Interviewer: One histidine stands out at this site: aromatic and polar at once, it sits near the end of a target helix, where that helix gives way to a loop. The target is a DUF4242 domain-containing protein from Leptolyngbya, and the binder is an 80-residue minibinder. No laboratory measurements are involved; structures and binding outcomes alike are computed predictions.

Target sequence: MSLVIVETVAEQPLTDAYLEEAVEIALPCLQARGITWLHSLLSRDRAQMICLYDSPDAATVRNAYAHLGVQKRAIWSGEMIPNRSRPQPNSADRSVIEAHSPASSAPDWNRIHQQFSQCCRELGVNWLRSYLSLDRTSAVYELEGLDAETIRNVSRKLGTSFDRIWSAHLLMP

Starting binder sequence: MNLPALRELVRQPGYKPANLLEDAFKKGGDDDDDIDRLKAVFGIAFNLAVAFKELGDKKSAAEHKKVATALAEELNRRSQ

Predicted complex (target, then binder):
Amino acid sequence: MSLVIVETVAEQPLTDAYLEEAVEIALPCLQARGITWLHSLLSRDRAQMICLYDSPDAATVRNAYAHLGVQKRAIWSGEMIPNRSRPQPNSADRSVIEAHSPASSAPDWNRIHQQFSQCCRELGVNWLRSYLSLDRTSAVYELEGLDAETIRNVSRKLGTSFDRIWSAHLLMP
Amino acid sequence: MNLPALRELVRQPGYKPANLLEDAFKKGGDDDDDIDRLKAVFGIAFNLAVAFKELGDKKSAAEHKKVATALAEELNRRSQ
């Protein structure tokens, strides 16, 4: 079993009705393939979502999405790196940071991780966990929800090593 | 999904959600054509269920949800 991350970009905002029907209709079909939904991070504008699964492999998730005609931007296997000193969150509000690099120039993720951890400490940001792709080309950082000023400060401190930061709402099974 | 096209479909005389299920299981071409048909009809049924739920039409939403569920189960069965 491995951690599989699916990145989705929606042509229309993902409504509550859409998400409810997806859970009731599509999720049982994923479960029949040995896929367990862990949680999802839905953007505030509902135009993008990151879903996390426990699955035999990424191909199992890819095949399930293809057979159901479900759109996705990317599917990758990763590992979860917990932050063991974090406080327990009281809210479903999250901030998400994405980072990508070409396989031909994979960065030193240990150094990037240390820089990220220091940035979080300096700004008082509660970093909850991260997900790093097995091929080391993609990373997702999950934080407790941040206000707009803090998002700007984090973005400025992290520089161009990080592609995107967005506000999200946690969706649980 | 094209909401005007979906609206036109459901307004056709004699339209019933069960007709989508019948259309999905019509044989034609090779197996890839059959799977593509199942996926297309599943998408229609799923989006109609969502649309009717958003409009507050619980009866129509439930009828289309049953069709979408049956098609999802068949698509999943064929992937085995």
């Amino acid at each position: 079993m491995s951690l599989v991350i699916v990145e989705t970009v929606a042509e229309q905002p993902l409504t509550d009705a859409y998400l409810e029907e997806a859970v009731e209709i599509a999720l049982p079909c994923l479960q029949a393939r040995g896929i367990t939904w862990l949680h999802s991070l839905l953007s505030r504008d509902r135009a993008q979502m990151i879903c996390l699964y426990d699955s035999p492999d990424a191909a199992t998730v890819r095949n399930a999405y293809a057979h159901l005609g479900v759109q996705k931007r990317a599917i990758w296997s990763g590992e979860m790196i917990p932050n063991r000193s974090r406080p327990q969150p009281n809210s479903a509000d999250r901030s998400v940071i994405e980072a990508h690099s070409p396989a031909s120039s994979a960065p030193d993720w240990n150094r990037i991780h240390q820089q990220f951890s220091q940035c979080c400490r300096e700004l008082g940001v509660n970093w909850l966990r991260s997900y790093l792709s097995l091929d080391r080309t993609s990373a997702v950082y999950e934080l407790e929800g941040l206000d707009a000023e803090t998002i700007r400060n984090v973005s400025r401190k992290l520089g161009t090593s990080f592609d995107r930061i967005w506000s999200a709402h946690l969706l649980m099974p | 999904m094209n909401l005007p096209a979906l609206r036109e479909l459901v307004r056709q005389p004699g339209y019933k959600p069960a007709n989508l299920l019948e259309d999905a299981f019509k044989k034609g071409g090779d197996d890839d054509d059959d799977i593509d048909r199942l996926k297309a009809v599943f998408g229609i049924a799923f989006n109609l269920a969502v649309a009717f739920k958003e409009l507050g039409d619980k009866k129509s939403a439930a009828e289309h949800k049953k069709v979408a569920t049956a098609l999802a189960e068949e698509l999943n069965r064929r992937s085995q």

Interviewer: What does the starting interface look like?

Designer: The histidine is the target's His67. Binder helices 3 and 4 cover it, along with a target helix carrying Tyr18, Ile25 and three acids, Glu20, Glu21 and Glu24. Binder Phe42 and Phe46 supply greasy contacts, Lys53 and Lys65 face the acids, and Glu54 hydrogen-bonds to target Thr15.

Interviewer: The first variant is F46I/E54A, both on binder helix 3. How does it fare?

Designer: It is expected to be a much weaker binder, so the parent sequence stays. Phe46 packs against target Tyr18, Glu21, Ala22 and Ile25, while Glu54 touches Thr15 and Ala17. With both replaced, the model settles on no reliable placement. Losing an aromatic ring and a charged, hydrogen-bonding side chain may both matter, but the pair can't be separated.

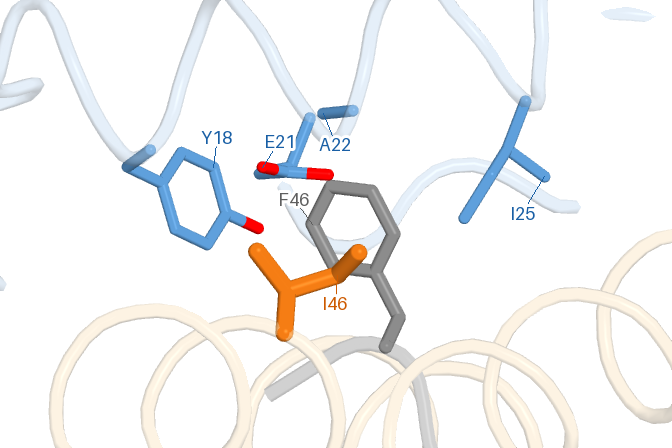
F46I on the binder, with the old side chain gray, the new one orange, and target residues Tyr18, Glu21, Ala22 and Ile25 blue. Throughout, dashed lines are the polar contacts of just the one model drawn; the discussion ignores those that don't recur across predictions.

Interviewer: Next is F42Y/A49L, again on helix 3.

Designer: This variant is predicted to be beneficial, and both substitutions enter the parent sequence. Tyr42 keeps its contact with target Leu68 but gives up Ile25. Leu49 packs on Glu21, which Ala49 only grazed, probably because it is larger. Binder Lys65 also gains a salt bridge with Glu21, though a few neighboring contacts disappear. Which substitution helps more is unknown.

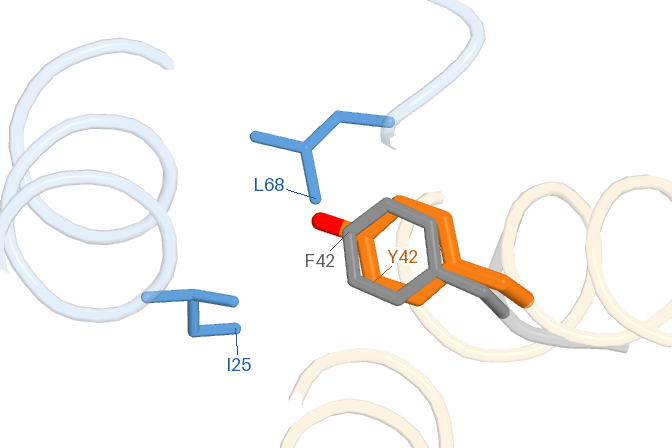
F42Y on the binder, near target residues Ile25 and Leu68.

Interviewer: Then V50I/L75K, one substitution on helix 3 and one on helix 4.

Designer: It ranks far worse and is not carried forward. Val50 sits against target Ala17 and Tyr18, and Leu75 against His67. No dependable pose emerges for the variant. V50I is a modest change in size, whereas L75K puts a charge where a greasy side chain was; that contrast makes L75K the easier suspect, but nothing here isolates it.

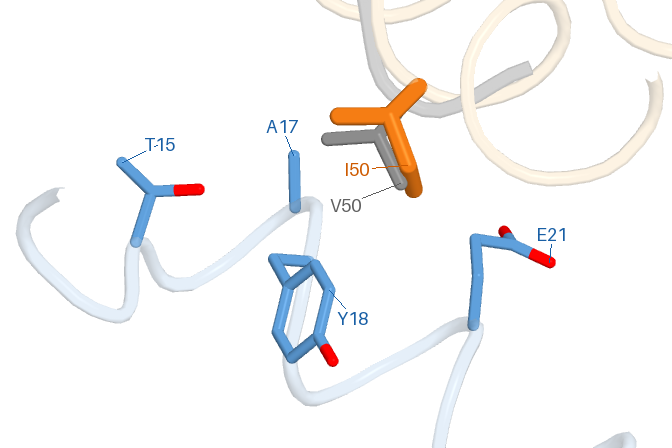
V50I on the binder, near target residues Thr15, Ala17, Tyr18 and Glu21.

Interviewer: What about F46K/A68S/S79T?

Designer: A large drop in affinity is expected, and the parent sequence is unchanged. Phe46 has the broad contact already described, Ala68 lies at the edge of target Ile25, and Ser79 hydrogen-bonds to target Arg33. The variant's placement is too uncertain to read. A likely contributor is lysine's charge replacing a ring that packs partly on nonpolar residues, although three substitutions change together.

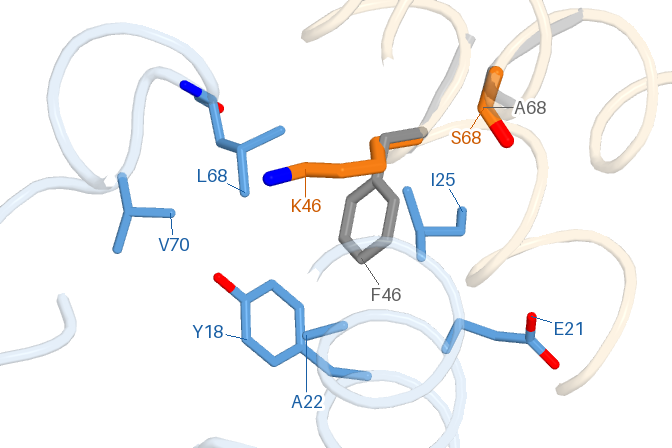
F46K and A68S laid onto the earlier design's pose, with target residues Tyr18, Glu21, Ala22, Ile25, Leu68 and Val70.

Interviewer: E54N/L75T returns to two positions already seen.

Designer: This one is predicted to be strongly deleterious, so neither substitution is kept. Asn54 loses the hydrogen bond to target Thr15 and retains only a marginal touch on Ala17. Thr75 still packs on His67. Elsewhere, binder Val50 leaves Ala17 and Ser79 loses its bond to Arg33. Asparagine is shorter than glutamate and uncharged, which may explain the loss at position 54.

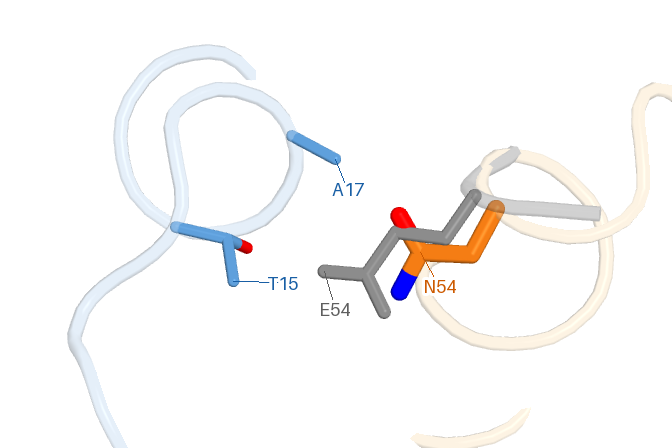
E54N on the binder, near target residues Thr15 and Ala17.

Interviewer: Now K39Y/E54Q/S79W, which adds two aromatic side chains.

Designer: It ranks far worse, and the parent sequence stands. Yet the contacts look respectable. Tyr39 reaches target Ala66, His67 and Gly69, where Lys39 packs on His67 alone. Gln54 keeps glutamate's contacts, including the bond to Thr15. Trp79 loses the Arg33 hydrogen bond but packs on Arg33, Asn63 and His67. These contacts don't account for so large a decline.

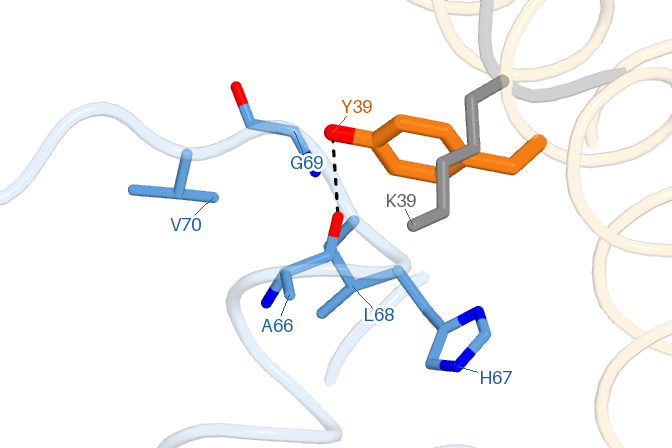
K39Y on the binder, near target residues Ala66, His67, Leu68, Gly69 and Val70.

Interviewer: F46I comes back, this time paired with E54W. Does the new partner change the picture?

Designer: No: F46I/E54W is expected to be a much weaker binder, and it is set aside. The same Phe46 and Glu54 contacts are at stake, and again the modelled complex has no trustworthy arrangement. Tryptophan is bulky and uncharged, so it can't replace glutamate's charge. Still, F46I is present in both pairings, leaving the separate effects unresolved.

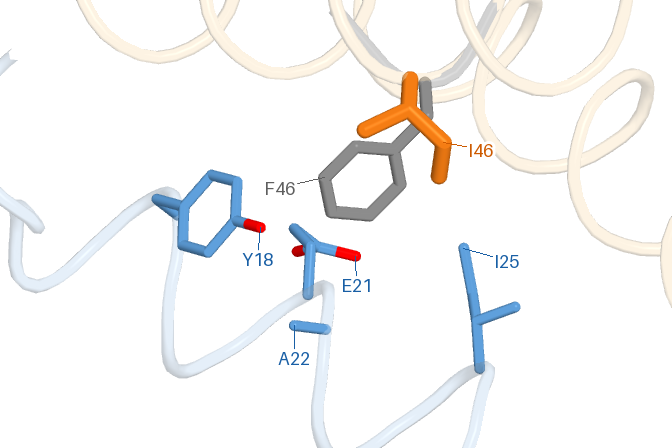
F46I laid onto the earlier design's pose, with target residues Tyr18, Glu21, Ala22 and Ile25.

Interviewer: K65L/S79T moves to helix 4.

Designer: Binding is predicted to diminish severely, so the parent sequence keeps Lys65 and Ser79. Lys65 forms salt bridges with target Glu21 and Glu24, and Ser79 bonds to Arg33. For the variant, the interface can't be assigned with confidence. Leucine has no positive charge to offer the two acids, a plausible reason for the decline, though S79T may contribute.

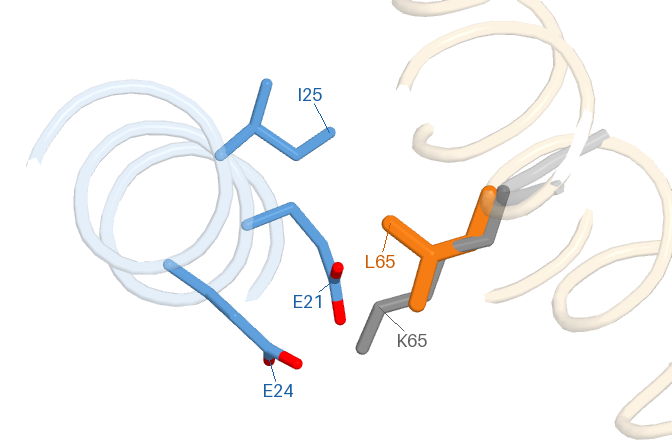
K65L laid onto the earlier design's pose, with target residues Glu21, Glu24 and Ile25.

Interviewer: And K53Y/K65H, which alters two lysines at once?

Designer: The pair is predicted to be strongly deleterious and goes no further. In the parent sequence, Lys53 pairs with target Glu20 and Glu21, and Lys65 with Glu21 and Glu24. The variant yields no clear binding pose. Tyrosine is neutral and histidine is often so, which probably weakens the attraction to this acidic patch. The two positions aren't tested apart.

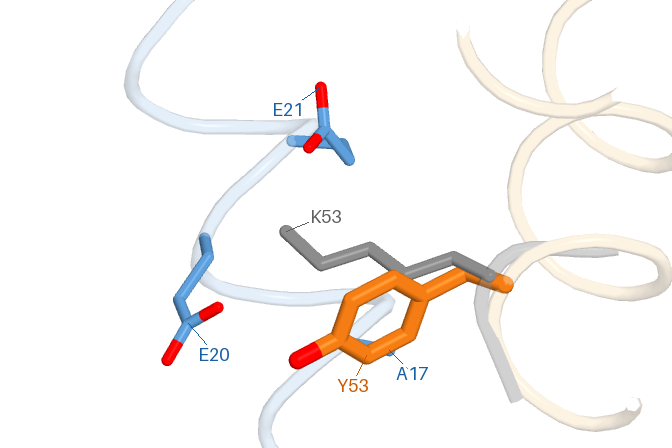
K53Y laid onto the earlier design's pose, with target residues Ala17, Glu20 and Glu21.

Interviewer: F46Y/L49H keeps an aromatic ring at position 46. Is that enough?

Designer: Not in this pairing: it ranks far worse, and Phe46 and Leu49 remain. Phe46 spans Tyr18, Glu21, Ala22 and Ile25 on the target, while Leu49 packs on Glu21. The model can't place the variant reliably. Both substitutions add polarity to greasy side chains, which may be poorly tolerated here, but either could dominate.

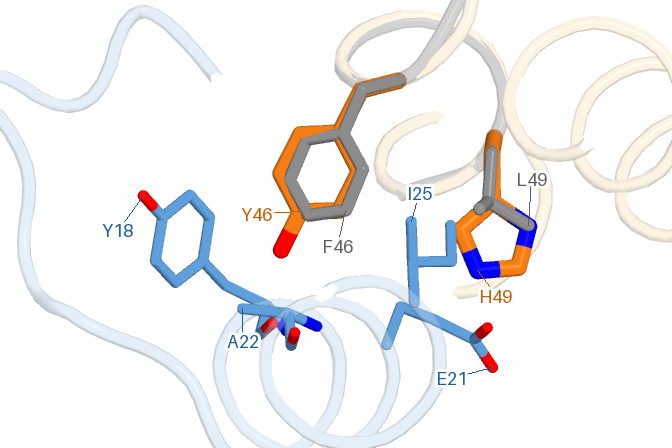
F46Y and L49H laid onto the earlier design's pose, with target residues Tyr18, Glu21, Ala22 and Ile25.

Interviewer: Position 46 takes tyrosine again in F46Y/V50Y.

Designer: Affinity is expected to fall sharply, and the parent sequence is retained. Val50 packs on target Ala17 and Tyr18, next to the patch that Phe46 covers. No firm arrangement survives in the prediction. Tyrosine is much larger than valine, so crowding at position 50 is possible; F46Y's own share remains unclear.

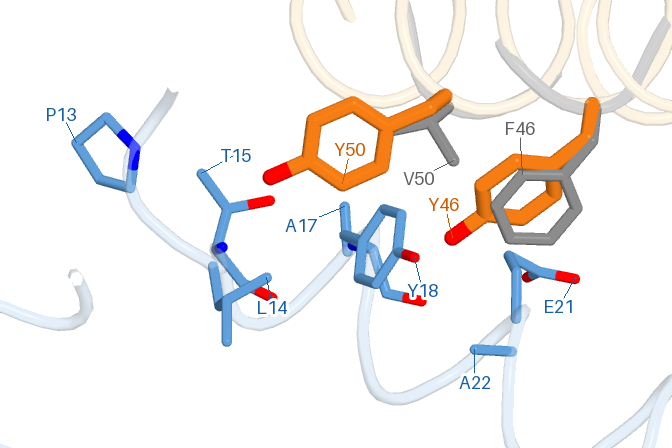
F46Y and V50Y laid onto the earlier design's pose, near target residues Pro13, Leu14, Thr15, Ala17, Tyr18, Glu21 and Ala22.

Interviewer: F46D/E54A brings an acid to position 46.

Designer: It is expected to be a much weaker binder, and neither substitution is adopted. Aspartate would replace a greasy ring with a negative charge beside target Glu21, so repulsion is a reasonable inference. E54A also removes the side chain that bonds to Thr15. As the predicted pose is unreliable, the new contacts can't divide the blame.

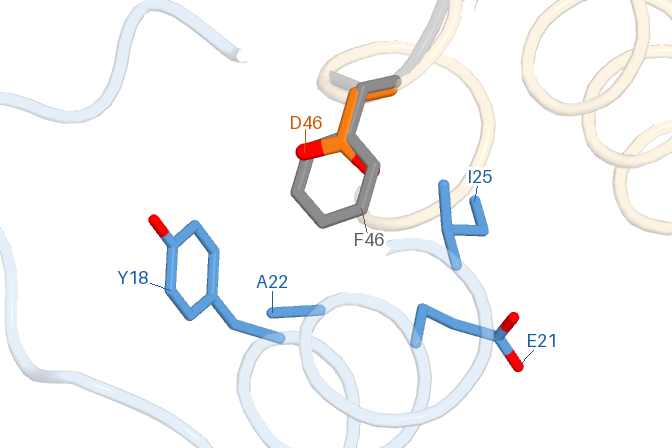
F46D laid onto the earlier design's pose, with target residues Tyr18, Glu21, Ala22 and Ile25.

Interviewer: G43Q/N76T touches two fresh positions, on helices 3 and 4.

Designer: This variant is expected to enhance affinity, and both substitutions join the parent sequence. Gly43 has no steady target contact; Gln43 skims Leu68 and Gly69. Asn76, however, packs on Cys29 and hydrogen-bonds to Arg33, whereas Thr76 makes only faint contact with Cys29 and Ala32. The contacts therefore don't clearly explain the gain.

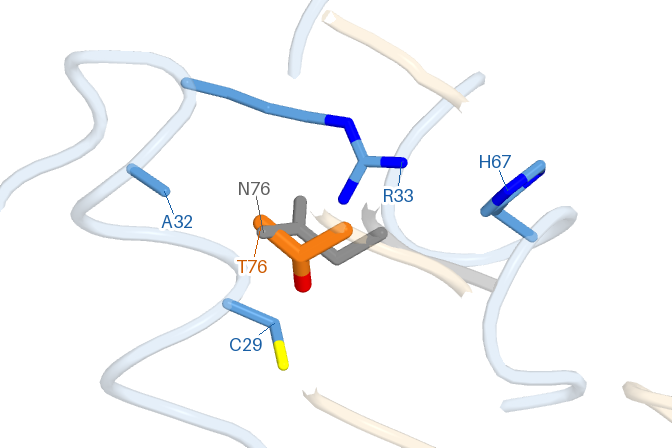
N76T on the binder, near target residues Cys29, Ala32, Arg33 and His67.

Interviewer: With those in place, what does K16S/K39R/H64Y do?

Designer: It ranks better, and all three substitutions are carried forward. Arg39 hydrogen-bonds to the backbone of target Ala66 and His67 and packs on His67, Leu68 and Gly69, while Lys39 packs on His67 only. Gln43 also gains a hydrogen bond to Gly69's backbone. Arginine's larger polar group may suit this helix end. Positions 16 and 64 have no steady target contact before or after, so their contribution is unknown.

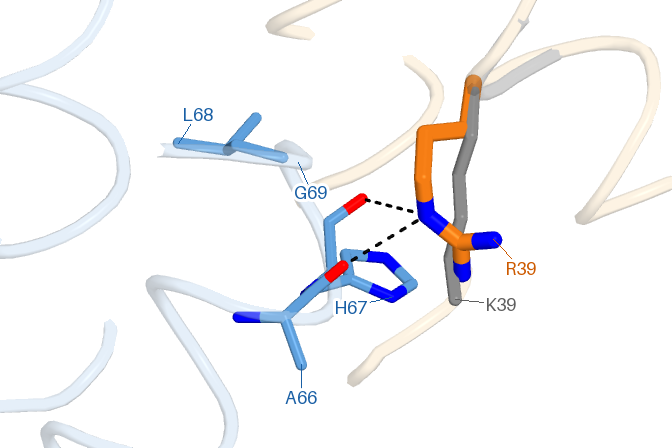
K39R on the binder, near target residues Ala66, His67, Leu68 and Gly69.

Interviewer: I35T/Y42D is next, both on helix 3.

Designer: It is predicted to be strongly deleterious, so Ile35 and Tyr42 stay. Tyr42 now packs on both Ile25 and Leu68 of the target; Asp42 holds neither. Ile35's slight touch on His67 also vanishes, as do Arg39's contact with Leu68 and Gln43's bond to Gly69. A small charged side chain is probably a poor match for two greasy residues.

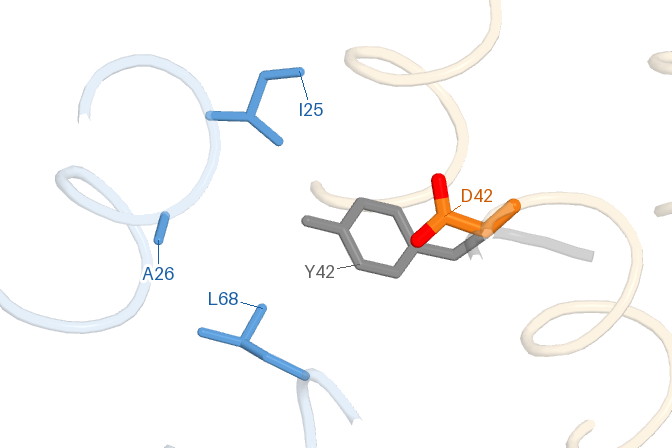
Y42D on the binder, near target residues Ile25, Ala26 and Leu68.

Interviewer: Y42F/K65N/S79A restores the original phenylalanine at 42, with two changes on helix 4.

Designer: The variant ranks far worse and is rejected. Lys65's salt bridges with Glu21 and Glu24, and Ser79's bond to Arg33, are both at risk, but the model gives no solid pose to check. Asparagine lacks lysine's charge, which may matter. Since three positions change, this doesn't show that phenylalanine at 42 is harmful.

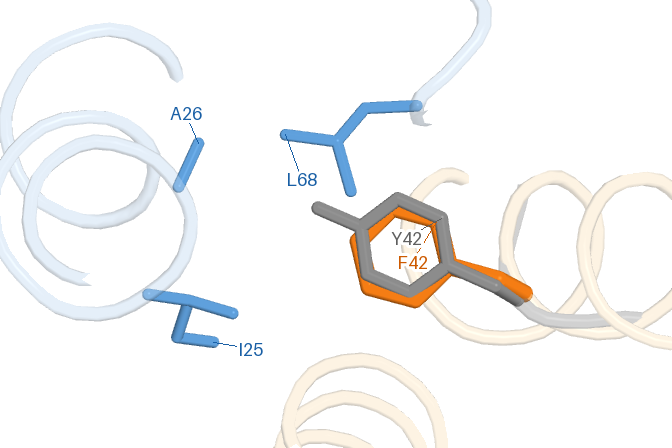
Y42F laid onto the earlier design's pose, with target residues Ile25, Ala26 and Leu68.

Interviewer: And K65H/A72W?

Designer: Binding is predicted to diminish severely, leaving the parent sequence as it is. Trp72 gains broad packing on target Ile25, Ala26, His67 and Leu68, where Ala72 barely reaches Ile25 and Cys29. His65, though, loses both salt bridges and its contact with Glu21. Losing that charge pairing may outweigh the added packing, but the substitutions aren't separated.

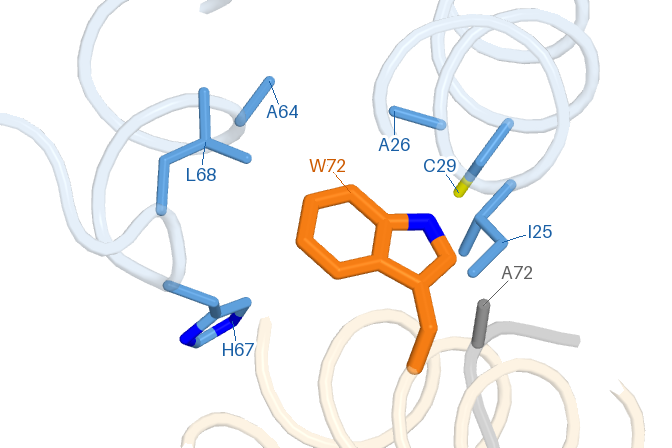
A72W on the binder, near target residues Ile25, Ala26, Cys29, Ala64, His67 and Leu68.

Interviewer: Which sequence ranks best overall?

Designer: The parent sequence after K16S/K39R/H64Y, which also carries F42Y/A49L and G43Q/N76T. It is predicted to be a far stronger binder than the start, with a confident modelled interface.

Best binder sequence: MNLPALRELVRQPGYSPANLLEDAFKKGGDDDDDIDRLRAVYQIAFNLLVAFKELGDKKSAAEYKKVATALAEELTRRSQ

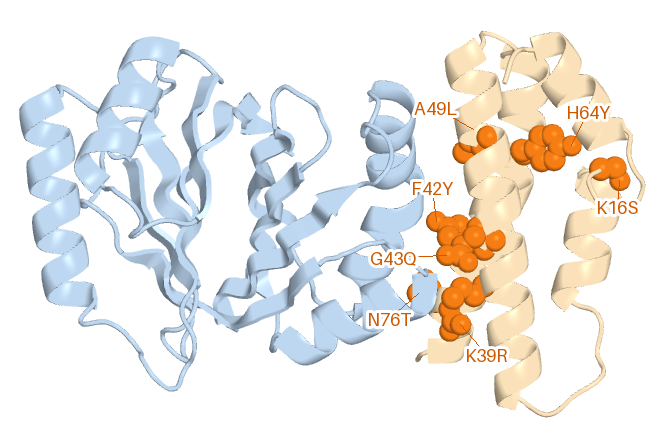
The whole final complex, with the target pale blue, the binder pale orange, and side chains that differ from the start shown as orange spheres.

Interviewer: So what does this target want from a binder?

Designer: The predictions favor a greasy center with charge around it. At position 46, phenylalanine is the one to keep: isoleucine, lysine, tyrosine and aspartate all rank far worse, though always alongside other substitutions. Tyrosine at 42 and leucine at 49 suit the neighboring surface, and valine at 50 outranks the variants carrying isoleucine or tyrosine.

Facing the target's acids, lysine at 65 looks important, since every variant with leucine, histidine or asparagine there falls sharply. Lysine at 53 has the same logic but only one, shared test. Glutamate at 54 is favored near Thr15, even though glutamine keeps its contacts.

Around His67, arginine at 39 and glutamine at 43 reach the target's backbone, while leucine at 75 and serine at 79 are safer left alone. The things to avoid are polar or charged replacements in the greasy center, loss of positive charge near the acids, and trusting added aromatic packing by itself. Because no substitution is tested alone, these remain preferences to check, not rules.